A binder for this site had to handle charge and grease at close quarters. The target, a GIY-YIG domain-containing protein from Paenibacillus, offered a surface where acidic side chains lay among prolines, a valine and a leucine. Carboxylates are costly to bury without polar partners, whereas nonpolar groups benefit from being covered.

The target sequence: MADWSRVLPFTPESAELIPEEIGIFVFLTKQLDNRMYKVIYVEQTTNLRARYLDYVNGEEPYLLEHAINYRYVVEPKQEARDAEEKLVLTEGSPTLNLIKNGALSIN

The starting binder, a nanobody: QVQLQESGGGLVQAGGSLRLSCAVSGITFDIGSMYWYRQAPGKQRELVAIITRRGTAYYADSAKGRFTISRDNTKNTVYLQMDNLKPEDTAVYYCNAVIDLVRYWGQGTQVTVSS

Structure prediction before any mutation:
Amino acid sequence: MADWSRVLPFTPESAELIPEEIGIFVFLTKQLDNRMYKVIYVEQTTNLRARYLDYVNGEEPYLLEHAINYRYVVEPKQEARDAEEKLVLTEGSPTLNLIKNGALSIN
Amino acid sequence: QVQLQESGGGLVQAGGSLRLSCAVSGITFDIGSMYWYRQAPGKQRELVAIITRRGTAYYADSAKGRFTISRDNTKNTVYLQMDNLKPEDTAVYYCNAVIDLVRYWGQGTQVTVSS
Repeated sequence: MADWSRVLPFTPESAELIPEEIGIFVFLTKQLDNRMYKVIYVEQTTNLRARYLDYVNGEEPYLLEHAINYRYVVEPKQEARDAEEKLVLTEGSPTLNLIKNGALSIN
Repeated sequence: QVQLQESGGGLVQAGGSLRLSCAVSGITFDIGSMYWYRQAPGKQRELVAIITRRGTAYYADSAKGRFTISRDNTKNTVYLQMDNLKPEDTAVYYCNAVIDLVRYWGQGTQVTVSS
């Protein structure tokens, strides 16, 4: 099953911790009062580190305004990535994914 | 030190067009996303448009169909083409650039649209 990283801060310095591998990102709010995190975005990418650099430079502008933390997993098998992404989409209903799918409007 | 300079504002009749520019200087590395905001007297500053480094554009509802954001990465400059201007577009327009999560603001350029 997926071997997710621990929760990491969304900072430019975090890029050094991220491998140049195929995988999945999950973006999160700050820790809530119940010690949980709200999932706001999930995305597969062919290069985790290169895509992270896009995020810190605003390629997904919603993340600049709302993301505080993130997790990633290295997963080279497409079927495993698709299954994990589907699980996150189903259980988390991440806001940015809903906006991109046309179910919500970006403000 | 990073500096943003807007230009191209002015007085124009309703239905007219203006092109705003914002040049970024004082850097030795690539700029991330660039933004246009505007602020009318007595109102809060509002987002108008965003363009990412890779060229993806986002627009506020008030700008869709009339305004076009673009950028020239060789000049570190962002543009806002404003067509079919209306009196309610009267505002000070500000550009903003993101570099490694840090936002840098310009001082603004006045756009005034007369009826």

All structures and binding effects here were computed predictions, and none was measured. Numbering runs sequentially along each chain, without an antibody scheme, and CDR1 to CDR3 are the nanobody's binding loops. Each mutant was made from the parent sequence, meaning the best binder so far.

## Mutant 1: Y35I, T52L, Y58L

In CDR1, Y35 grazed target P61 and L64. In CDR2, T52 hydrogen-bonded to target E59, and both T52 and Y58 rested against target P61. The changes rendered the binder less sticky in the prediction and were dropped. No reliable pose emerged, but leucine could not have supplied threonine's side-chain hydrogen bond, which may have contributed.

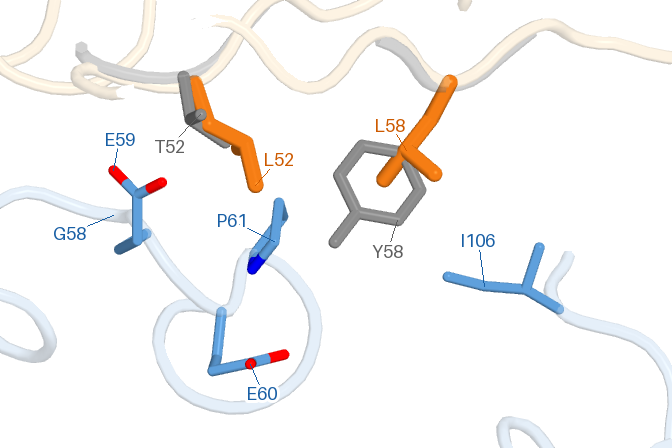
T52L and Y58L overlaid on the parent pose near target E59 and P61, with old side chains gray, new ones orange and target residues blue. Only one of the repeated predictions is pictured each time, with dashes for its possible hydrogen bonds; the text follows the consensus of the predictions, so the two can differ.

## Mutant 2: L101F

L101 in CDR3 nestled against target F10, T11, P12 and V56, sharing a backbone hydrogen bond with that valine. Phenylalanine appeared detrimental to predicted binding and was not kept. The complex could not be modelled with confidence; perhaps a rigid ring fitted this patch less well than a branched aliphatic chain.

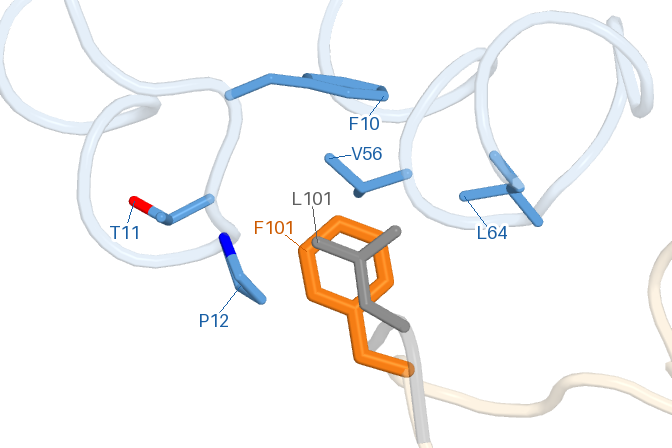
L101F beside target F10, T11, P12 and V56.

## Mutant 3: R103L

R103 in CDR3 formed a salt bridge with target E65. Predicted affinity with leucine was compromised, so arginine stayed. The new pose was uncertain, though losing the charge pair was a plausible cause.

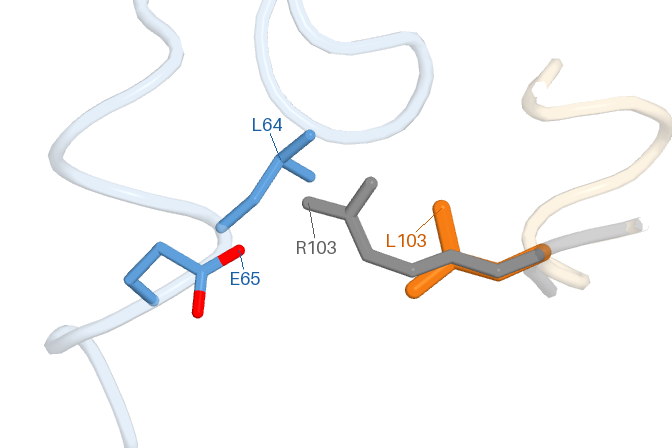
R103L overlaid on the parent pose near target L64 and E65.

## Mutant 4: S33A, R54S, L101F

S33 in CDR1 bonded backbone to backbone with target N57, R54 in CDR2 paired with target D54, and L101 covered the patch around target P12. The trio made the modelled binder less sticky and was discarded. No dependable pose resulted. L101F had already hurt alone, so the other two changes could not be judged.

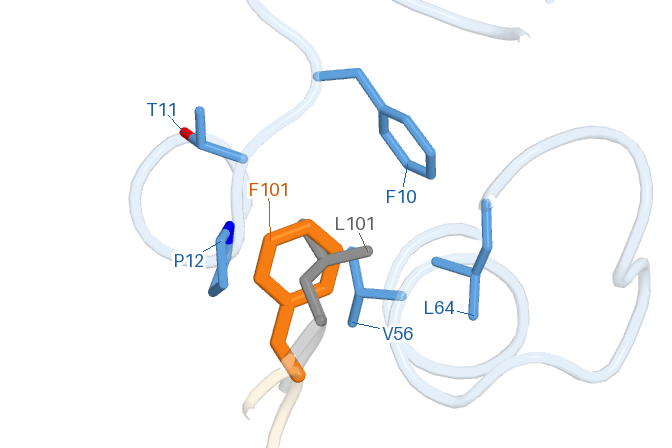
L101F with target F10, P12, V56 and L64.

## Mutant 5: A57V, D100N, L101I

A57 in CDR2 had no stable target contact. In CDR3, D100 touched target P12 and made a backbone hydrogen bond with target N57, while L101 lay on the adjoining nonpolar patch. The combination appeared highly beneficial to predicted binding and became the parent sequence.

The contacts hardly explained the gain. V57 still lacked a partner, N100 repeated aspartate's interactions, and I101 kept leucine's except with target F10. Removing a negative charge near an acidic surface may have helped, as may isoleucine's shape, but no change was isolated.

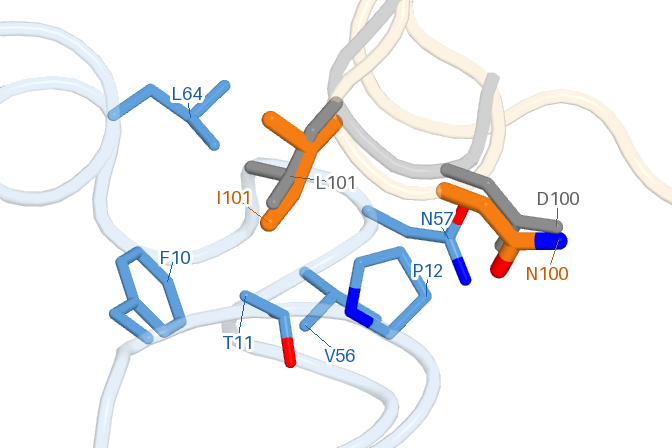
L101I and D100N near target P12, V56 and N57.

## Mutant 6: G32S, R53F, R54N

G32 in CDR1 brushed target N57. In CDR2, R53 leaned on the same residue, R54 paired with target D54, and both arginines had backbone hydrogen bonds with target E59. Computed affinity was severely compromised, and the parent sequence stood. With no trustworthy pose, the loss of two positive charges was only a suspect.

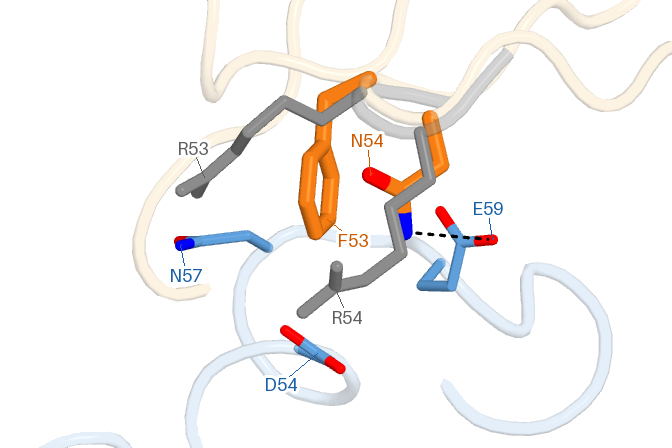
R54N and R53F near target D54, N57 and E59.

## Mutant 7: G32V

This time G32, with its faint contact to target N57, changed alone. Valine was predicted to leave the binder far less sticky and was rejected. Its placement was unresolved. Glycine allows backbone shapes that other residues resist, and CDR1 may have depended on one.

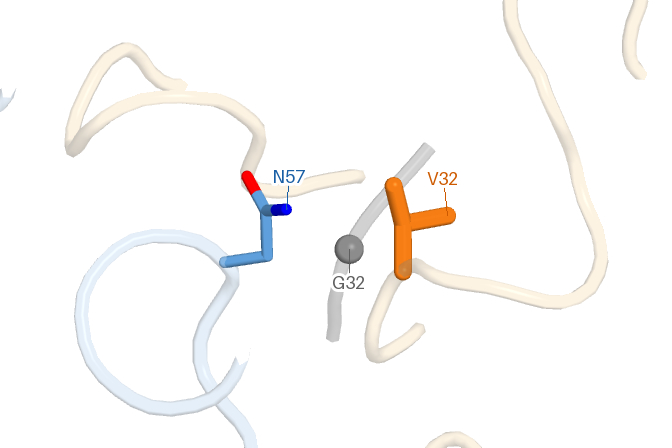
G32V beside target N57.

## Mutant 8: Y35E

The binder's Y35 only skimmed target P61 and L64. Glutamate appeared beneficial to computed binding and entered the parent sequence. E35 found no steady partner, S33 lost hydrogen bonds to the backbone of target N57 and G58, and T52 came off target P61. These contacts did not explain the improvement.

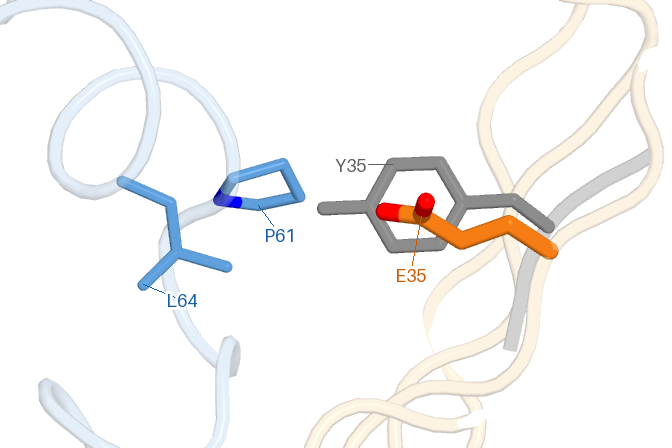
Y35E near target P61 and L64.

## Mutant 9: T52I, Y58F, V98N

T52 hydrogen-bonded to target E59, Y58 lay against target P61, and V98 in CDR3 met target N57 and L64. Predicted affinity fell sharply, and nothing was carried forward. The pose was unreliable. Removing threonine's hydroxyl or placing an amide beside the target's leucine could each have been costly.

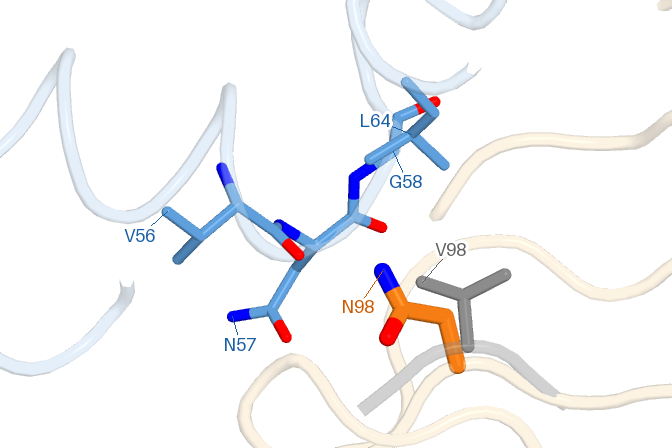
V98N overlaid on the parent pose near target N57 and L64.

## Mutant 10: G32N, T52K, I101Y

G32 sat at the edge of target N57, T52 bonded to target E59, and I101 contacted target F10, T11, P12, V56 and L64. These changes rendered the modelled binder much less sticky and were dropped. No clear pose emerged, although trouble with a ring at binder position 101 would have echoed L101F.

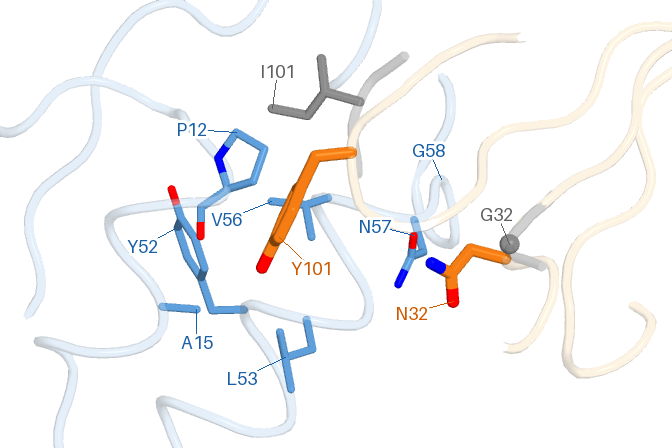
I101Y and G32N overlaid on the parent pose near target P12, V56 and N57.

## Mutant 11: V98N, N100F, R103Y

Within CDR3, V98 touched target N57 and L64, N100 rested on target P12, and R103 paired with target E65. The set appeared strongly detrimental to predicted binding and was abandoned. The new contacts were uncertain, but giving up the salt bridge probably played a part.

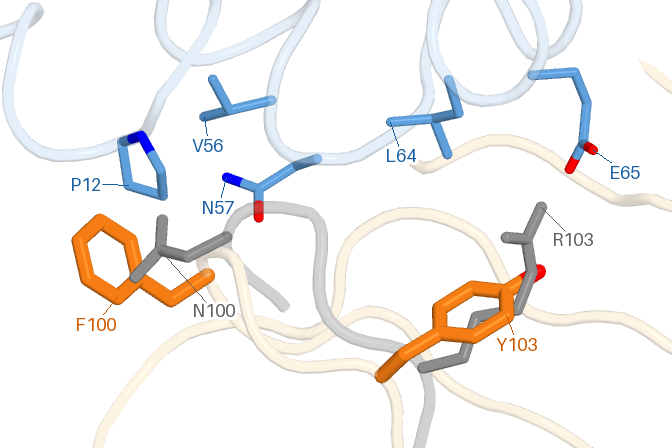
N100F and R103Y overlaid on the parent pose near target P12, N57 and E65.

## Mutant 12: G32Y, R54K, I101V

G32 grazed target N57, R54 engaged target D54 and E59, and I101 spanned the nonpolar patch. Expected affinity was badly compromised, leaving the parent sequence in place.

Y32 settled against target N57, K54 preserved arginine's contacts, and R53 even gained a salt bridge to target D54. V101, however, no longer reached target F10 or T11. That thinner coverage, or the loss of glycine, may have outweighed the additions.

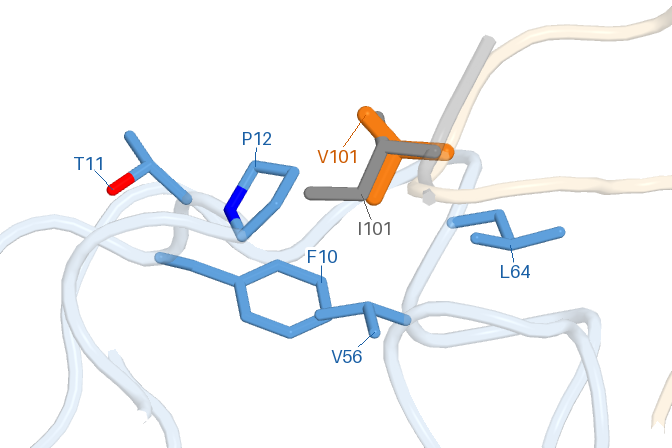
I101V with target F10, T11, P12 and V56.

## Mutant 13: S33A, E35Y, I99L

S33 shared a backbone hydrogen bond with target N57 and touched target G58. E35, here reverting to tyrosine, had no steady contact, and I99 in CDR3 just reached target N57. Together the changes made the binder stickier in the prediction, and all three were adopted.

A33 kept those serine contacts, Y35 brushed target P61 and L64, and L99 skimmed target V56 and N57. T52 also regained target P61. The loops may have seated better, but the gain belonged to the combination and did not show that the reversion itself helped.

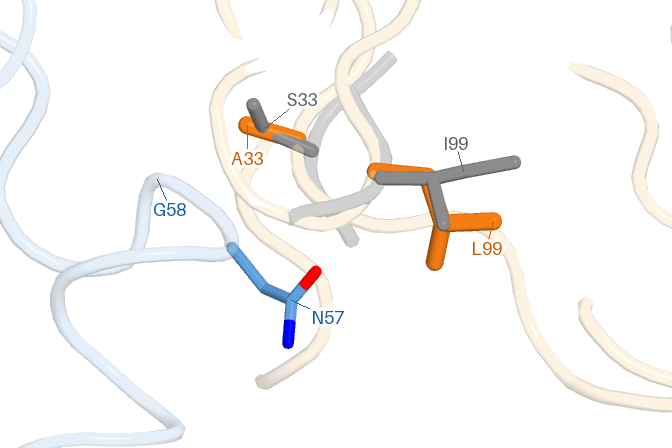
S33A and I99L near target N57 and G58.

## Mutant 14: D30R

D30 in CDR1 made no lasting contact with the target. Reversing its charge appeared about inconsequential for predicted binding, so aspartate remained. R30 found no partner either, suggesting that the position lay outside the working interface.

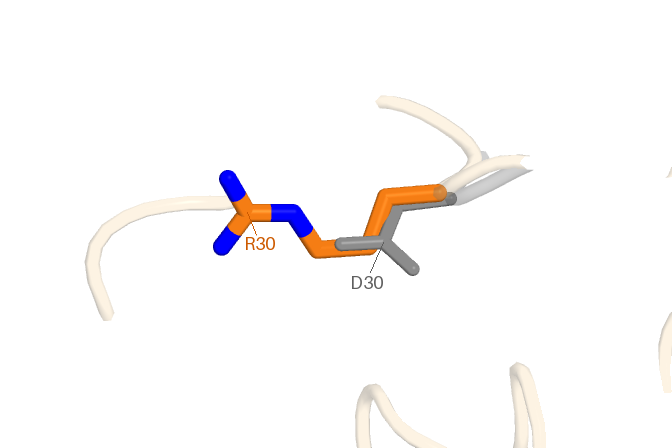
D30R, with no target residue close enough to draw.

## Mutant 15: R54N

The binder's R54 formed a salt bridge with target D54 and contacted target E59, while sitting near the like-charged target R51. Computed affinity with asparagine was compromised, and arginine was retained. N54 kept the backbone hydrogen bond with target E59 and added another bond to it, but lost the salt bridge. The charge pair was apparently worth more, despite the nearby repulsion.

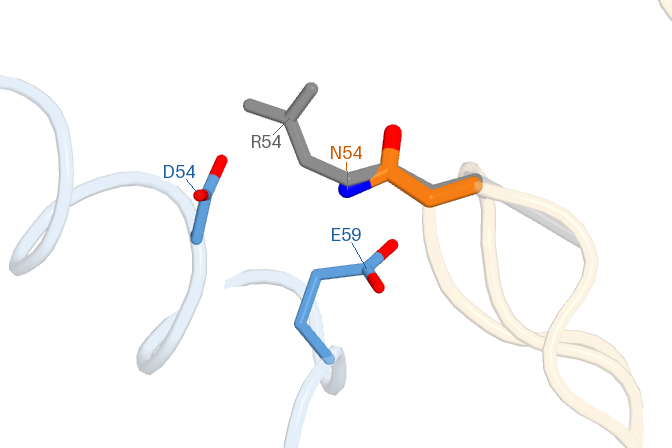
R54N beside target D54 and E59.

## Mutant 16: G32R, R53K, V98Y

G32, R53 and V98 all bordered target N57, the glycine only faintly, and V98 also met target L64. The changes left the modelled binder far less sticky and were discarded. No convincing pose was found. Replacing glycine or crowding the valine's space with a ring might have been responsible.

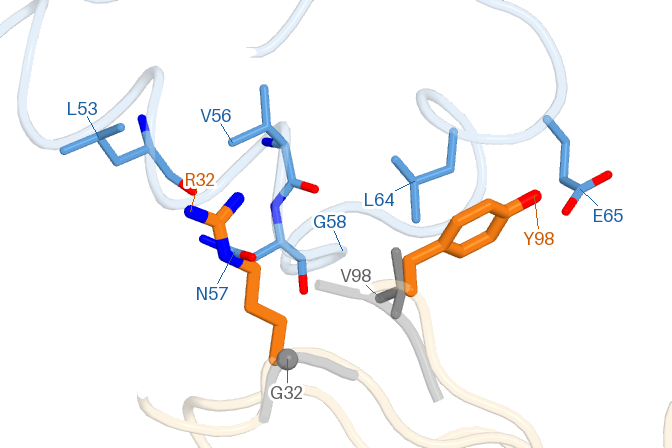
V98Y and G32R overlaid on the parent pose near target N57, G58 and L64.

## Mutant 17: N100Q, I101F, R103Q

N100 and I101 lay against target P12, with I101 also covering target F10, T11 and V56, while R103 paired with target E65. The changes appeared very detrimental to computed binding and were not kept. The pose was doubtful, but two earlier liabilities had plausibly combined: a ring at binder position 101 and no charge at 103.

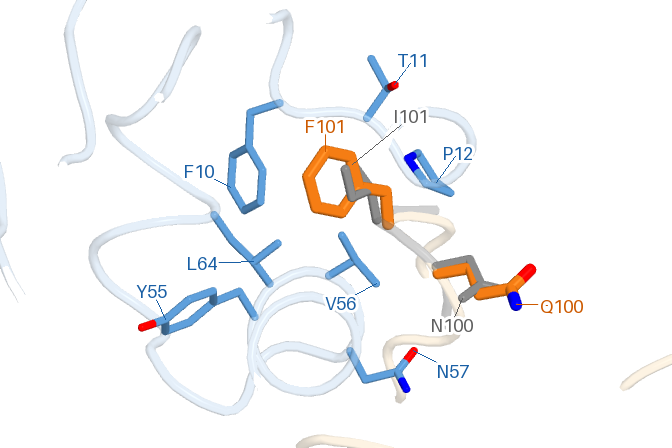
I101F and N100Q near target F10, P12, V56 and N57.

## Mutant 18: G32L, I50V, Y58S

G32 lightly touched target N57, while I50 and Y58 in CDR2 pressed on target P61. Predicted affinity dropped steeply, and the parent sequence held.

None of the new residues made steady contact. A33 lost its backbone bond with target N57, and T52 lost its hydrogen bond to target E59 and its contact with target P61. Y35 gained contacts with target G58 and P61, evidently too little to compensate. The smaller CDR2 side chains, the missing glycine or both may have shifted the binder.

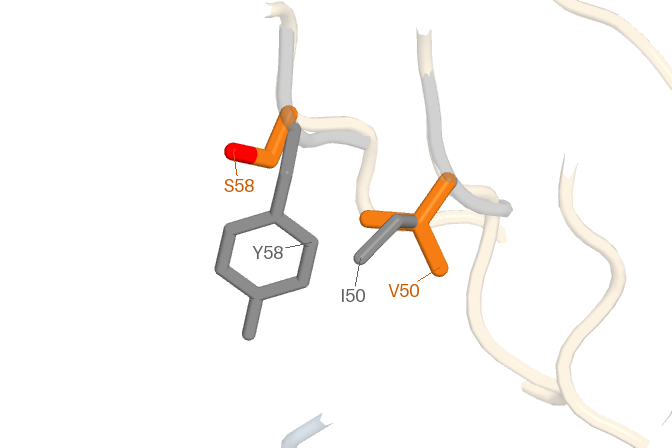
Y58S and I50V, with the parent binder overlaid on the new pose and no target residue close enough to draw.

## Mutant 19: Y35I, Y58M, R103Y

Y35 skimmed target P61 and L64, Y58 rested on that proline, and R103 paired with target E65. The changes were predicted to render the binder much less sticky and were rejected.

I35 had no stable contact, M58 only grazed target I106, and T52 left target P61. Y103 touched target L64 and hydrogen-bonded to target E65. Uncovering the proline and trading a salt bridge for a neutral donor were both plausible costs.

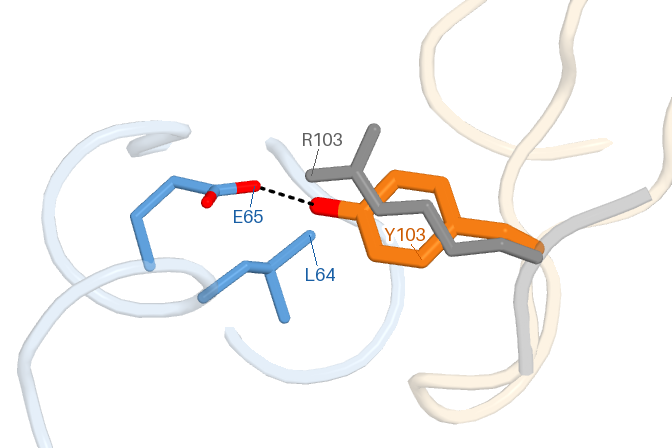
R103Y beside target L64 and E65.

## What this target wanted

The best design was mutant 13, predicted to bind far better than the start. It carried S33A, A57V, I99L, D100N and L101I, with position 35 back at tyrosine.

Its sequence: QVQLQESGGGLVQAGGSLRLSCAVSGITFDIGAMYWYRQAPGKQRELVAIITRRGTVYYADSAKGRFTISRDNTKNTVYLQMDNLKPEDTAVYYCNAVLNIVRYWGQGTQVTVSS

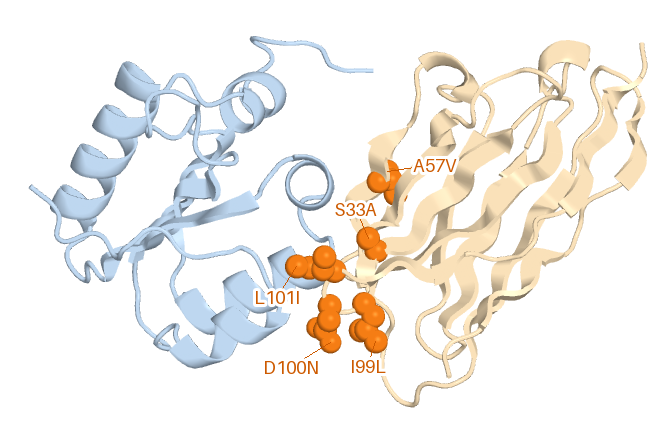
The final complex, with the target pale blue, the binder pale orange and side chains that differ from the start as orange spheres.

The predictions favored a branched aliphatic residue at binder position 101, isoleucine in the best design, against target F10, T11, P12 and V56. Beside it, neutral N100 met target P12 and compact V98 met target L64. They also favored positive charges at binder positions 54 and 103, facing target D54 and E65, and single changes supported both.

In CDR2, the favored arrangement kept I50, T52 and Y58 around target P61, with the threonine hydrogen-bonded to target E59. In CDR1, a small residue at 33 bonded through its backbone to target N57. These preferences, like those at 98 and 100, were less certain because the positions only changed in groups.

The predictions argued against replacing the binder's G32, putting an aromatic ring at 101, neutralizing either salt bridge or trimming the side chains around target P61. Extra contacts elsewhere did not make up for such losses.